The starting design is an antibody Fv set against the helices of a DUF2573 family protein from Bacillaceae. All structures and binding effects described here are computed, and none has been measured.

Target sequence: MDEFEQEFERFVQKYAELLTGDSSTEVLRKVKLFSLYSHISKTMPDLAKHWMADNPDAKLQIKQIFDELQTLNREHKQKDQS

Starting design: VH: QVQLQESGPGLVKPSETLSLTCTVSGGSILTGNVDWGWIRQPPGKGLEWIGSINHILGTNYNPSLKSRVTISVDTSKNQFSLKMNSMTAADTAVYYCARLDHVPYEGFPLLTISIMLYWGQGTLVTVSS VL: QSALTQPPSVSGAPGQRVAISCTGSSADIDDIRIFHWYQQLPRTAPKLLIYGGSERPSGVPDRFSGSQSGTSASLVITGLQPEDEADYFCQSYDLLAVLNVFGTGTKVTVL

This is the structural model for those sequences.
Amino acid sequence: MDEFEQEFERFVQKYAELLTGDSSTEVLRKVKLFSLYSHISKTMPDLAKHWMADNPDAKLQIKQIFDELQTLNREHKQKDQS
Amino acid sequence: QVQLQESGPGLVKPSETLSLTCTVSGGSILTGNVDWGWIRQPPGKGLEWIGSINHILGTNYNPSLKSRVTISVDTSKNQFSLKMNSMTAADTAVYYCARLDHVPYEGFPLLTISIMLYWGQGTLVTVSS
Amino acid sequence: QSALTQPPSVSGAPGQRVAISCTGSSADIDDIRIFHWYQQLPRTAPKLLIYGGSERPSGVPDRFSGSQSGTSASLVITGLQPEDEADYFCQSYDLLAVLNVFGTGTKVTVL
């Protein structure tokens, strides 16, 4: 991984930490996954619909990732706001 | 202040094509992070989603209407349009255009939802022989 | 596609509390379902009242509140006023199905 890619990875890691309060690689992976899925679903909804139809187990997995990240974000924001 | 105004014929014959235009003022049709939508309401009844268009990302249609509906943008006139084929008496309704603003769901930045914050006044379209 | 079910009408005296239910099918509990509410005064376009389950746009009084759970949502109006007499529609958006559905509508009457 070159120097630019390492700096960008640190940038994305900081974003995930600010969003969730969690610095683990598992949470970072979930932030990347959901961010990309959410963007694709908005920008190419027919692609997202077709992929979901071909991958029926994915719906539950994406929902579980969303629920986890939303919970982490909500709890992190509440800790920062006394 | 963004304003939307529907225009088009108030009367359409059965089996013909409806063509409606929504003119956007006080803002640009090319505004980022918005979609442009059509909704209809039969007299005395509820609302029905028809579809929307984003000028970069394309269209999203109600599956039950998809085979008859085309939504398009004319950037030079700051307008978007609805075309609906094969009209029947069941398609008699007030037709609304709307701007769909993208906002974070519960302040969660990774999920953006579309809300219909700006609506046109509506135009009645009657399908009659 | 099933419409969201709402009571056809509810009524209350000025100052009272009314609640409007909005019930969707339980068949798609694995989706991320998000609810919105609209107020429609006579002979006018609908107006966004509540979005994202519970958020109020600027200019909507805090006597309007919304909540959602699973396949259902609720709109509550406290301190009911004569100007609240209108039709109220819920709407759901299913994120994974990319599907918008409106409710059947509820007429609120102020006695």
């Amino acid at each position: 991984m070159d120097e630019f890619e390492q700096e960008f990875e640190r940038f994305v890691q900081k974003y995930a930490e600010l969003l969730t309060g969690d610095s683990s690689t598992e949470v970072l992976r979930k932030v990347k996954l959901f961010s990309l899925y959410s963007h694709i679903s908005k920008t190419m909804p027919d692609l997202a619909k077709h992929w979901m139809a071909d991958n029926p187990d994915a719906k539950l997995q994406i929902k579980q990732i969303f629920d986890e990240l939303q919970t982490l974000n909500r709890e992190h924001k509440q800790k920062d706001q006394s | 202040q963004v304003q939307l105004q529907e225009s088009g014929p108030g009367l359409v014959k059965p089996s013909e094509t409806l063509s409606l235009t929504c003119t956007v003022s006080g803002g640009s049709i090319l505004t980022g992070n918005v979609d442009w939508g059509w909704i209809r309401q039969p007299p005395g009844k509820g609302l029905e989603w028809i579809g929307s268009i984003n000028h970069i990302l394309g269209t999203n249609y109600n599956p039950s209407l998809k085979s008859r509906v085309t939504i398009s943008v004319d950037t030079s006139k700051n307008q978007f349009s609805l075309k609906m084929n094969s009209m029947t008496a069941a398609d008699t309704a007030v037709y609304y255009c709307a701007r769909l603003d993208h906002v974070p769901y519960e302040g969660f930045p990774l999920l953006t939802i579309s809300i219909m914050l700006y609506w046109g006044q509506g135009t009645l379209v009657t399908v009659s022989s | 596609q099933s419409a969201l079910t709402q009571p056809p009408s509810v009524s209350g005296a000025p100052g009272q509390r009314v609640a409007i239910s909005c019930t969707g099918s339980s068949a798609d509990i694995d989706d991320i379902r998000i609810f919105h509410w609209y107020q429609q005064l006579p002979r006018t376009a609908p107006k966004l009242l509540i979005y994202g389950g519970s958020e109020r746009p600027s200019g909507v009084p805090d006597r309007f509140s919304g909540s959602q759970s699973g396949t259902s949502a609720s709109l509550v109006i406290t301190g009911l006023q004569p100007e609240d007499e209108a039709d109220y529609f819920c709407q759901s958006y299913d994120l994974l199905a990319v599907l918008n559905v409106f409710g059947t509508g509820t007429k609120v009457t102020v006695l």

Numbering runs sequentially along each chain. HC and LC mark the binder's heavy and light chains, and residues without either label belong to the target. The third heavy-chain loop supplies a hydrophobic cluster, with HC F108 against L19, F66 and L69, and HC L110 against Y15, L19 and F34. HC L57 rests on K42 and T43, while LC L96 meets Y37, M52 and K59.

The first step is HC L57T+H102D, replacing the leucine on K42 and T43 and a histidine that only grazes K42. Predicted affinity rises, and the variant becomes the incumbent, on which further mutations are made. HC T57 keeps T43, and HC D102 forms a salt bridge with K42. Pairing that lysine's charge plausibly helps, although the two mutations are not separated.

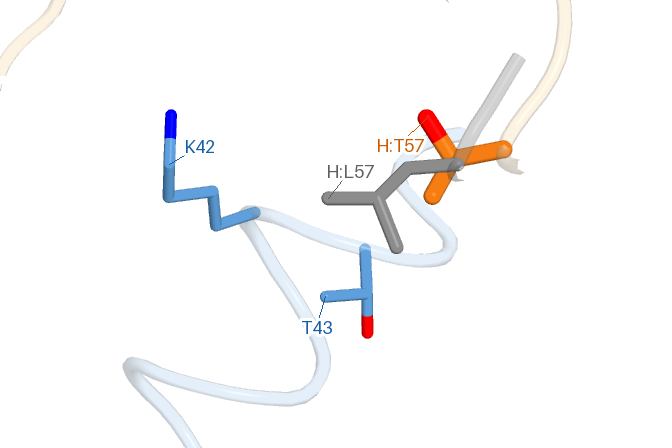
HC L57T beside K42 and T43, with the old side chain gray, the new one orange and target residues blue. Dashes in these pictures mark polar contacts in a single prediction; some don't hold up in repeat predictions, and the text doesn't count them.

HC G107Y+L110I+L111E alters a glycine whose backbone bonds to Q70 and two leucines that together cover Y15, L19, F34 and F66. Predicted binding is greatly reduced. HC I110 loses Y15, F34 and a backbone bond to S38, while HC E111 pairs with K42 and the HC D102 bridge disappears. Hydrophobic packing seems to be sacrificed for a salt bridge that merely replaces another.

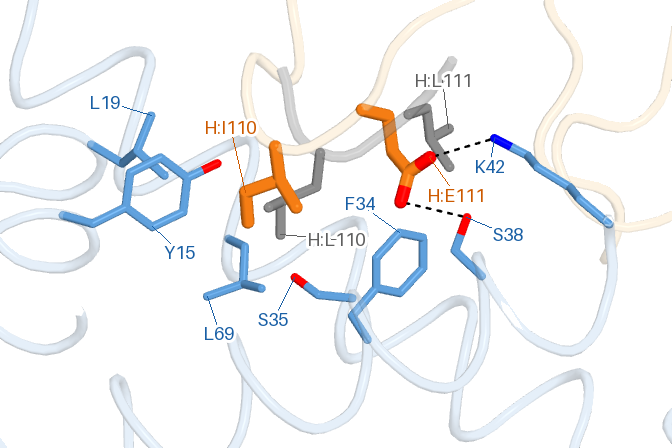
HC L110I+L111E among Y15, L19, F34, S38 and K42.

In HC E106W+S114I, the outgoing glutamate brushes K77 and the serine hydrogen-bonds to K42. The pair underperforms badly in silico. HC W106 bonds to K77 through its backbone, but HC I114 makes no lasting contact. Losing the serine hydroxyl may matter, even though HC T112 now bonds to K42.

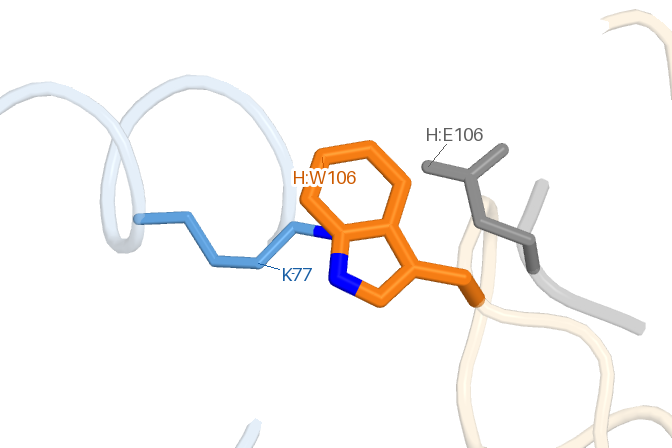
HC E106W next to K77.

HC N60W + LC D30L replaces an asparagine at the edge of K49 and an aspartate lying against K59. Predicted affinity falls. The tryptophan reaches P45, and the leucine spreads over K59, L60 and K63. The added packing may not compensate for removing polar groups near lysines.

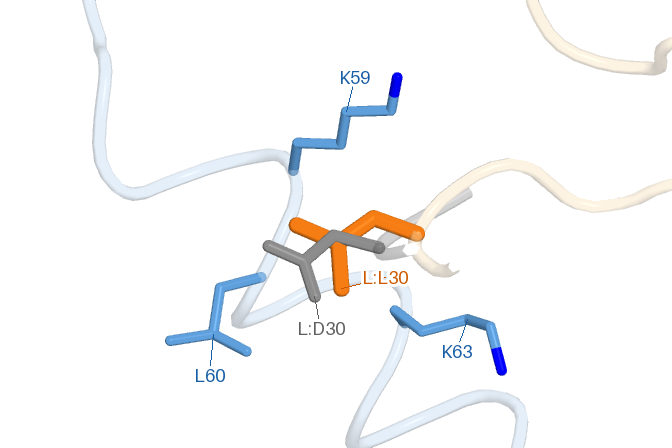
LC D30L with K59, L60 and K63.

HC F108Y+L111V changes two residues on F34 and F66, the phenylalanine also touching L69, Q70 and N73. The result is a steep fall in predicted affinity. The tyrosine loses N73, the valine loses F66, and HC L110 leaves F34. An added hydroxyl, a shorter branched side chain, or both could unsettle the cluster.

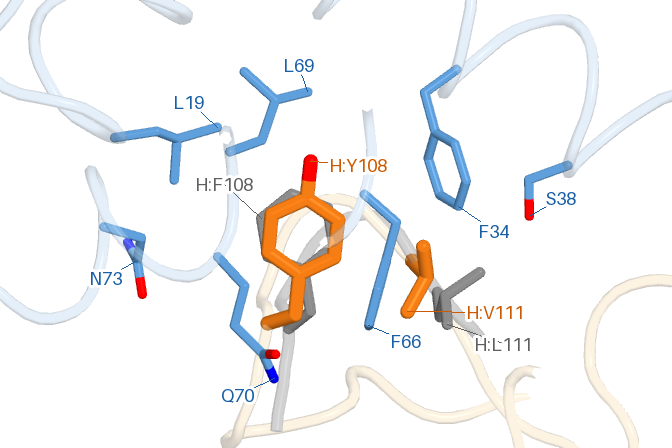
HC F108Y+L111V amid F34, F66, L69, Q70 and N73.

The next step, HC T57S+L111W, exchanges the threonine on T43 and the leucine on F34 and F66. Predicted binding is reduced. Serine retains T43, whereas tryptophan touches only F66, so a poor fit of the bulky ring is a reasonable suspicion.

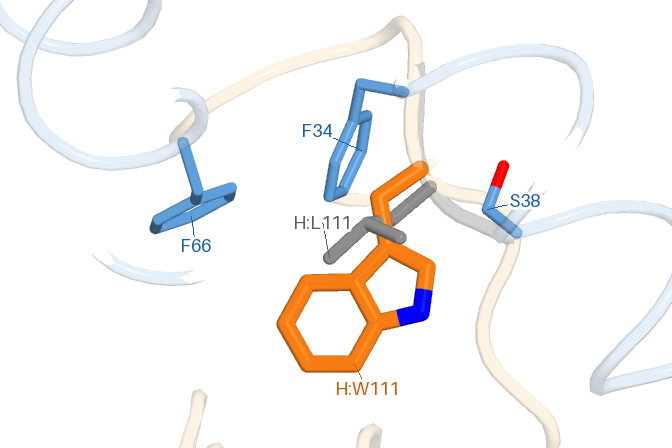
HC L111W near F34, S38 and F66.

HC P109T + LC V98E replaces a proline against L19 and N73 and a valine against K49. This variant underperforms the incumbent in silico. The glutamate gains a hydrogen bond to S41 and a salt bridge with K49, but the threonine only skims Y15 and L19. The new polar bonds may not repay the cost of shedding water and losing proline's rigidity.

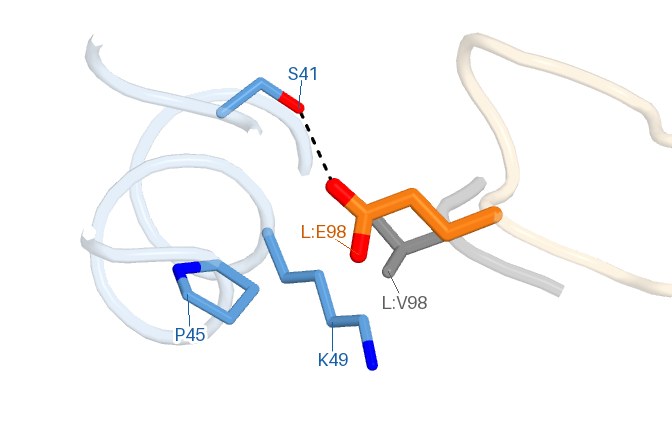
LC V98E with S41, P45 and K49.

LC D31S, made alone, removes an aspartate that lies against K59 and pairs with its charge. Predicted binding is essentially unchanged, and the incumbent stays. The serine scarcely reaches K59 or K63, suggesting that this particular salt bridge contributes little.

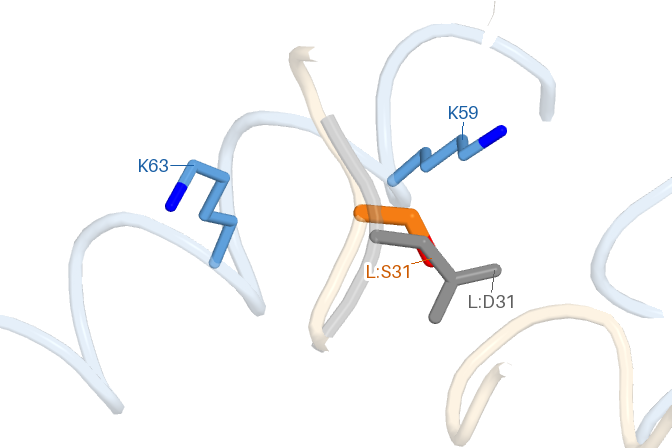
LC D31S beside K59 and K63.

HC F108D+L110Y + LC D30V alters the two residues spanning the patch from Y15 and L19 to F66 and L69, along with an aspartate on K59. Predicted affinity falls sharply. HC D108 retains only F66, and HC Y110 gives up Y15 and L19, lying on F34 and L69; LC V30 adds K63. A carboxylate facing so nonpolar a surface is probably costly.

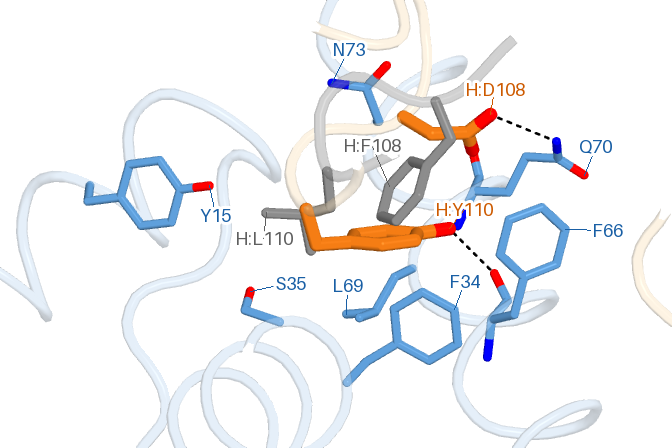
HC F108D+L110Y among Y15, F34, F66 and L69.

LC I29V+L96W changes an isoleucine marginally touching K63 and the leucine among Y37, M52, K59 and I62. In silico, the combination underperforms. Both replacements keep the same partners, so their own contacts offer no explanation, though HC P109 and HC L111 lose packing elsewhere.

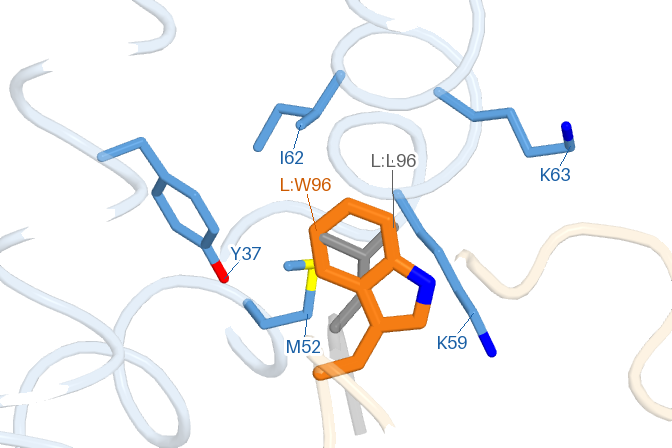
LC L96W with Y37, M52, K59 and I62.

HC F108L is a single mutation of the phenylalanine on F34, F66, L69, Q70 and N73. Predicted binding is improved, giving a new incumbent. Leucine trades Q70 for L19 and keeps the rest, while HC Y105 now lies against F66 and bonds to Q70. A smaller, more flexible hydrophobe apparently fits this patch better and may let the loop resettle.

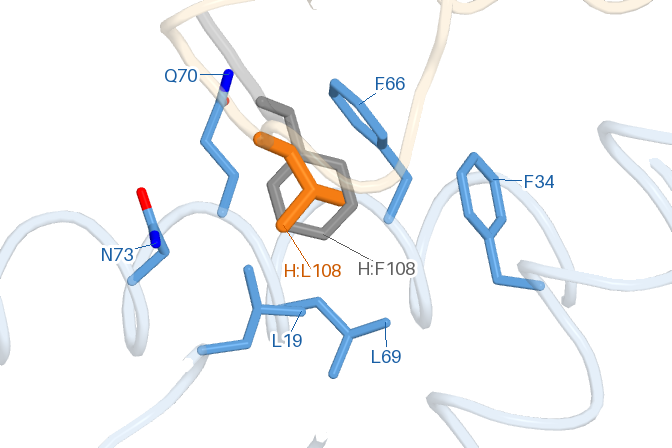
HC F108L surrounded by L19, F34, F66, L69, Q70 and N73.

HC T57R+E106G + LC V98S replaces the threonine on T43, a glutamate now bridged to K77, and the valine on P45 and K49. A large reduction in predicted binding follows. The arginine finds no stable partner, and the glycine and serine make only glancing contacts. Weakening three sites at once presumably outweighs the bonds other residues gain to K42 and T43.

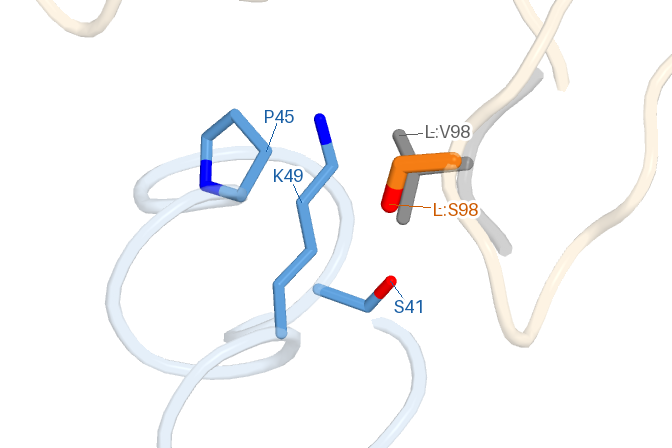
LC V98S near S41, P45 and K49.

HC D102E + LC D31E+I32P lengthens the aspartates at K42 and K59 and replaces an isoleucine touching F34, K63 and F66. The variant underperforms by a wide margin in silico. LC E31 bridges to K59, but HC E102 loses K42 and LC P32 loses F34. The K42 bridge seems to depend on side-chain length as well as charge, although proline could also strain its loop.

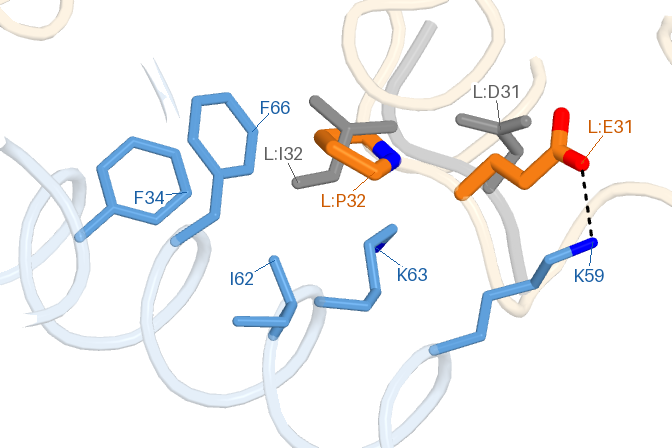
LC D31E+I32P with F34, K59, K63 and F66.

HC P109D substitutes a proline that by now only brushes L19 and N73. Predicted affinity falls. The aspartate hardly engages Y15, and neighbouring HC L108 loses F34. As with the earlier threonine, the cost may lie in losing proline's control of loop shape or in placing a polar group beside the hydrophobic patch.

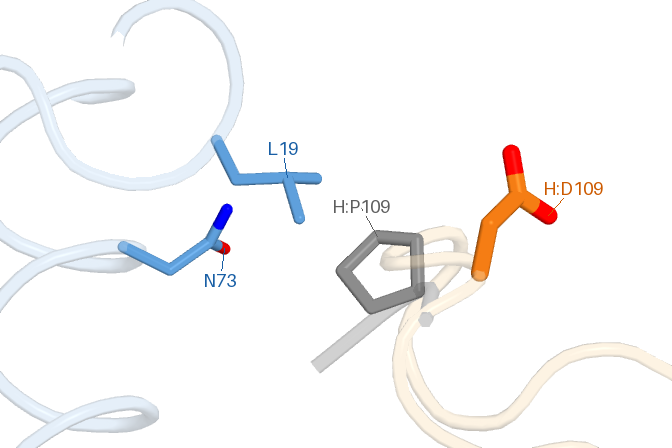
HC P109D beside L19 and N73.

HC G58S+G107E + LC D31S changes a glycine with no regular partner, another at the fringe of Q70 and N73, and the aspartate on K59. Predicted affinity rises, and all three mutations pass into the incumbent. HC S58 and HC N54 now hydrogen-bond to the backbone of T43, and HC I56 takes over packing there from HC T57. HC E107 and LC S31 remain peripheral. The T43 network is the likeliest explanation, though no variant isolates it.

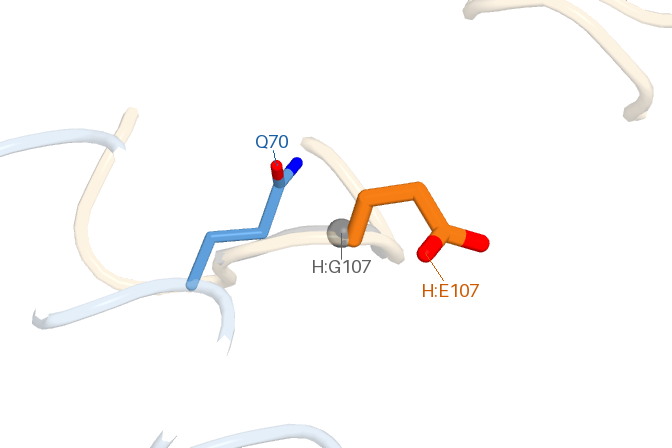
HC G107E next to Q70.

LC D30F+Y93S+L95Y replaces an aspartate loosely near K59, a tyrosine grazing S41, and a leucine against F34 and Y37. Predicted binding is severely reduced. The variant cannot be placed reliably on the target, so its contacts and the cause of the loss remain unknown.

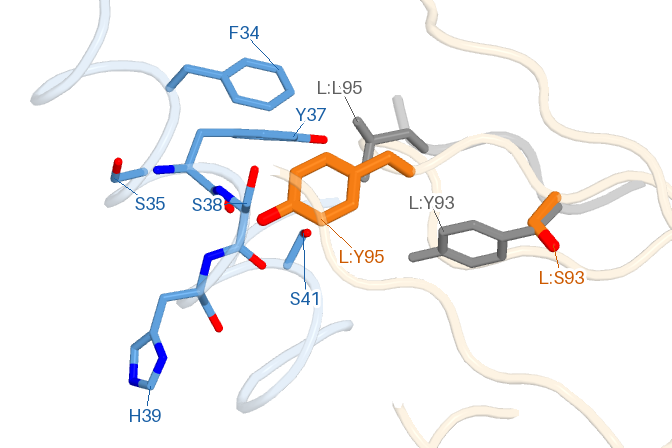
LC Y93S+L95Y, overlaid on the incumbent's pose, near F34, Y37, S38 and S41.

HC E107Q + LC L96I neutralizes the glutamate bordering Q70 and N73 and reshapes the leucine among Y37, M52, K59 and I62. Predicted binding is about unchanged, and the incumbent is retained. Glutamine gains a hydrogen bond to Q70 while isoleucine loses Y37 and I62; the effects may cancel, or both may be small.

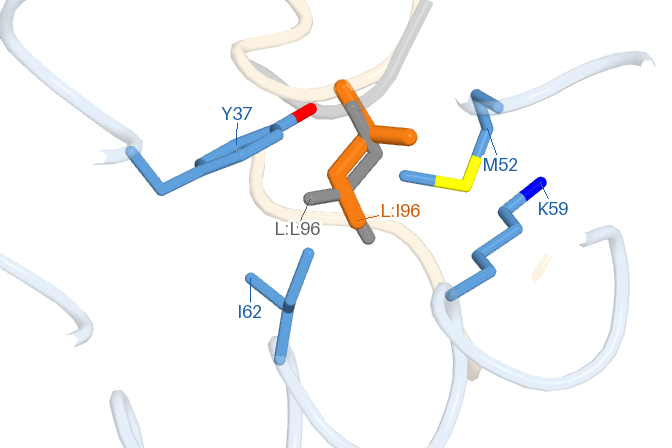
LC L96I among Y37, M52, K59 and I62.

The best design overall carries HC L57T+G58S+H102D+G107E+F108L + LC D31S. It far outperforms the starting design in silico, and its interface is predicted with confidence.

Final design: VH: QVQLQESGPGLVKPSETLSLTCTVSGGSILTGNVDWGWIRQPPGKGLEWIGSINHITSTNYNPSLKSRVTISVDTSKNQFSLKMNSMTAADTAVYYCARLDDVPYEELPLLTISIMLYWGQGTLVTVSS VL: QSALTQPPSVSGAPGQRVAISCTGSSADIDSIRIFHWYQQLPRTAPKLLIYGGSERPSGVPDRFSGSQSGTSASLVITGLQPEDEADYFCQSYDLLAVLNVFGTGTKVTVL

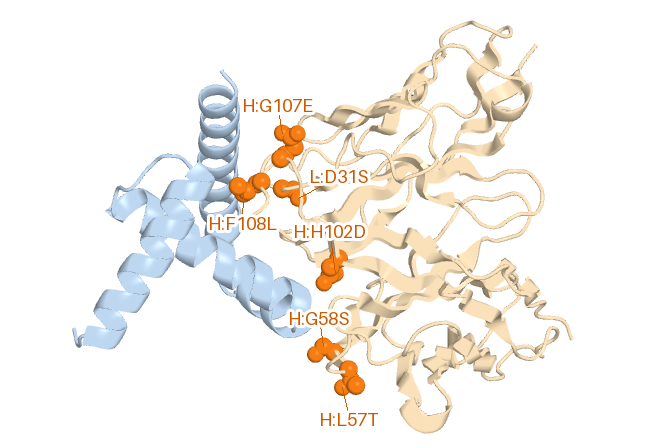
The whole final complex, with the target pale blue, the binder pale orange and side chains that differ from the start as orange spheres.

Against this target, the predictions favor moderately sized hydrophobic side chains flanked by well-placed polar groups. Leucines at HC 108 and HC 110 cover the patch formed by Y15, L19, F34, F66 and L69, and the preference for leucine over phenylalanine at HC 108 is the only gain traced to a single mutation. LC I32, LC L95, LC L96 and LC V98 extend the packing across I62, Y37, M52 and P45. The favored polar contacts center on K42, held by the short carboxylates of HC D35 and HC D102 and the hydroxyl of HC S114, and on the T43 backbone, bonded by HC N54 and HC S58. The charge at LC 31 appears dispensable.

The predictions argue for keeping proline at HC 109. More tentatively, because these mutations come in combinations, they disfavor polar groups at HC 108, replacing the leucines at HC 110 and HC 111, lengthening HC D102, and placing hydrophobes at LC 30. An extra salt bridge or a larger side chain is not enough to raise predicted affinity when existing packing is lost along the way.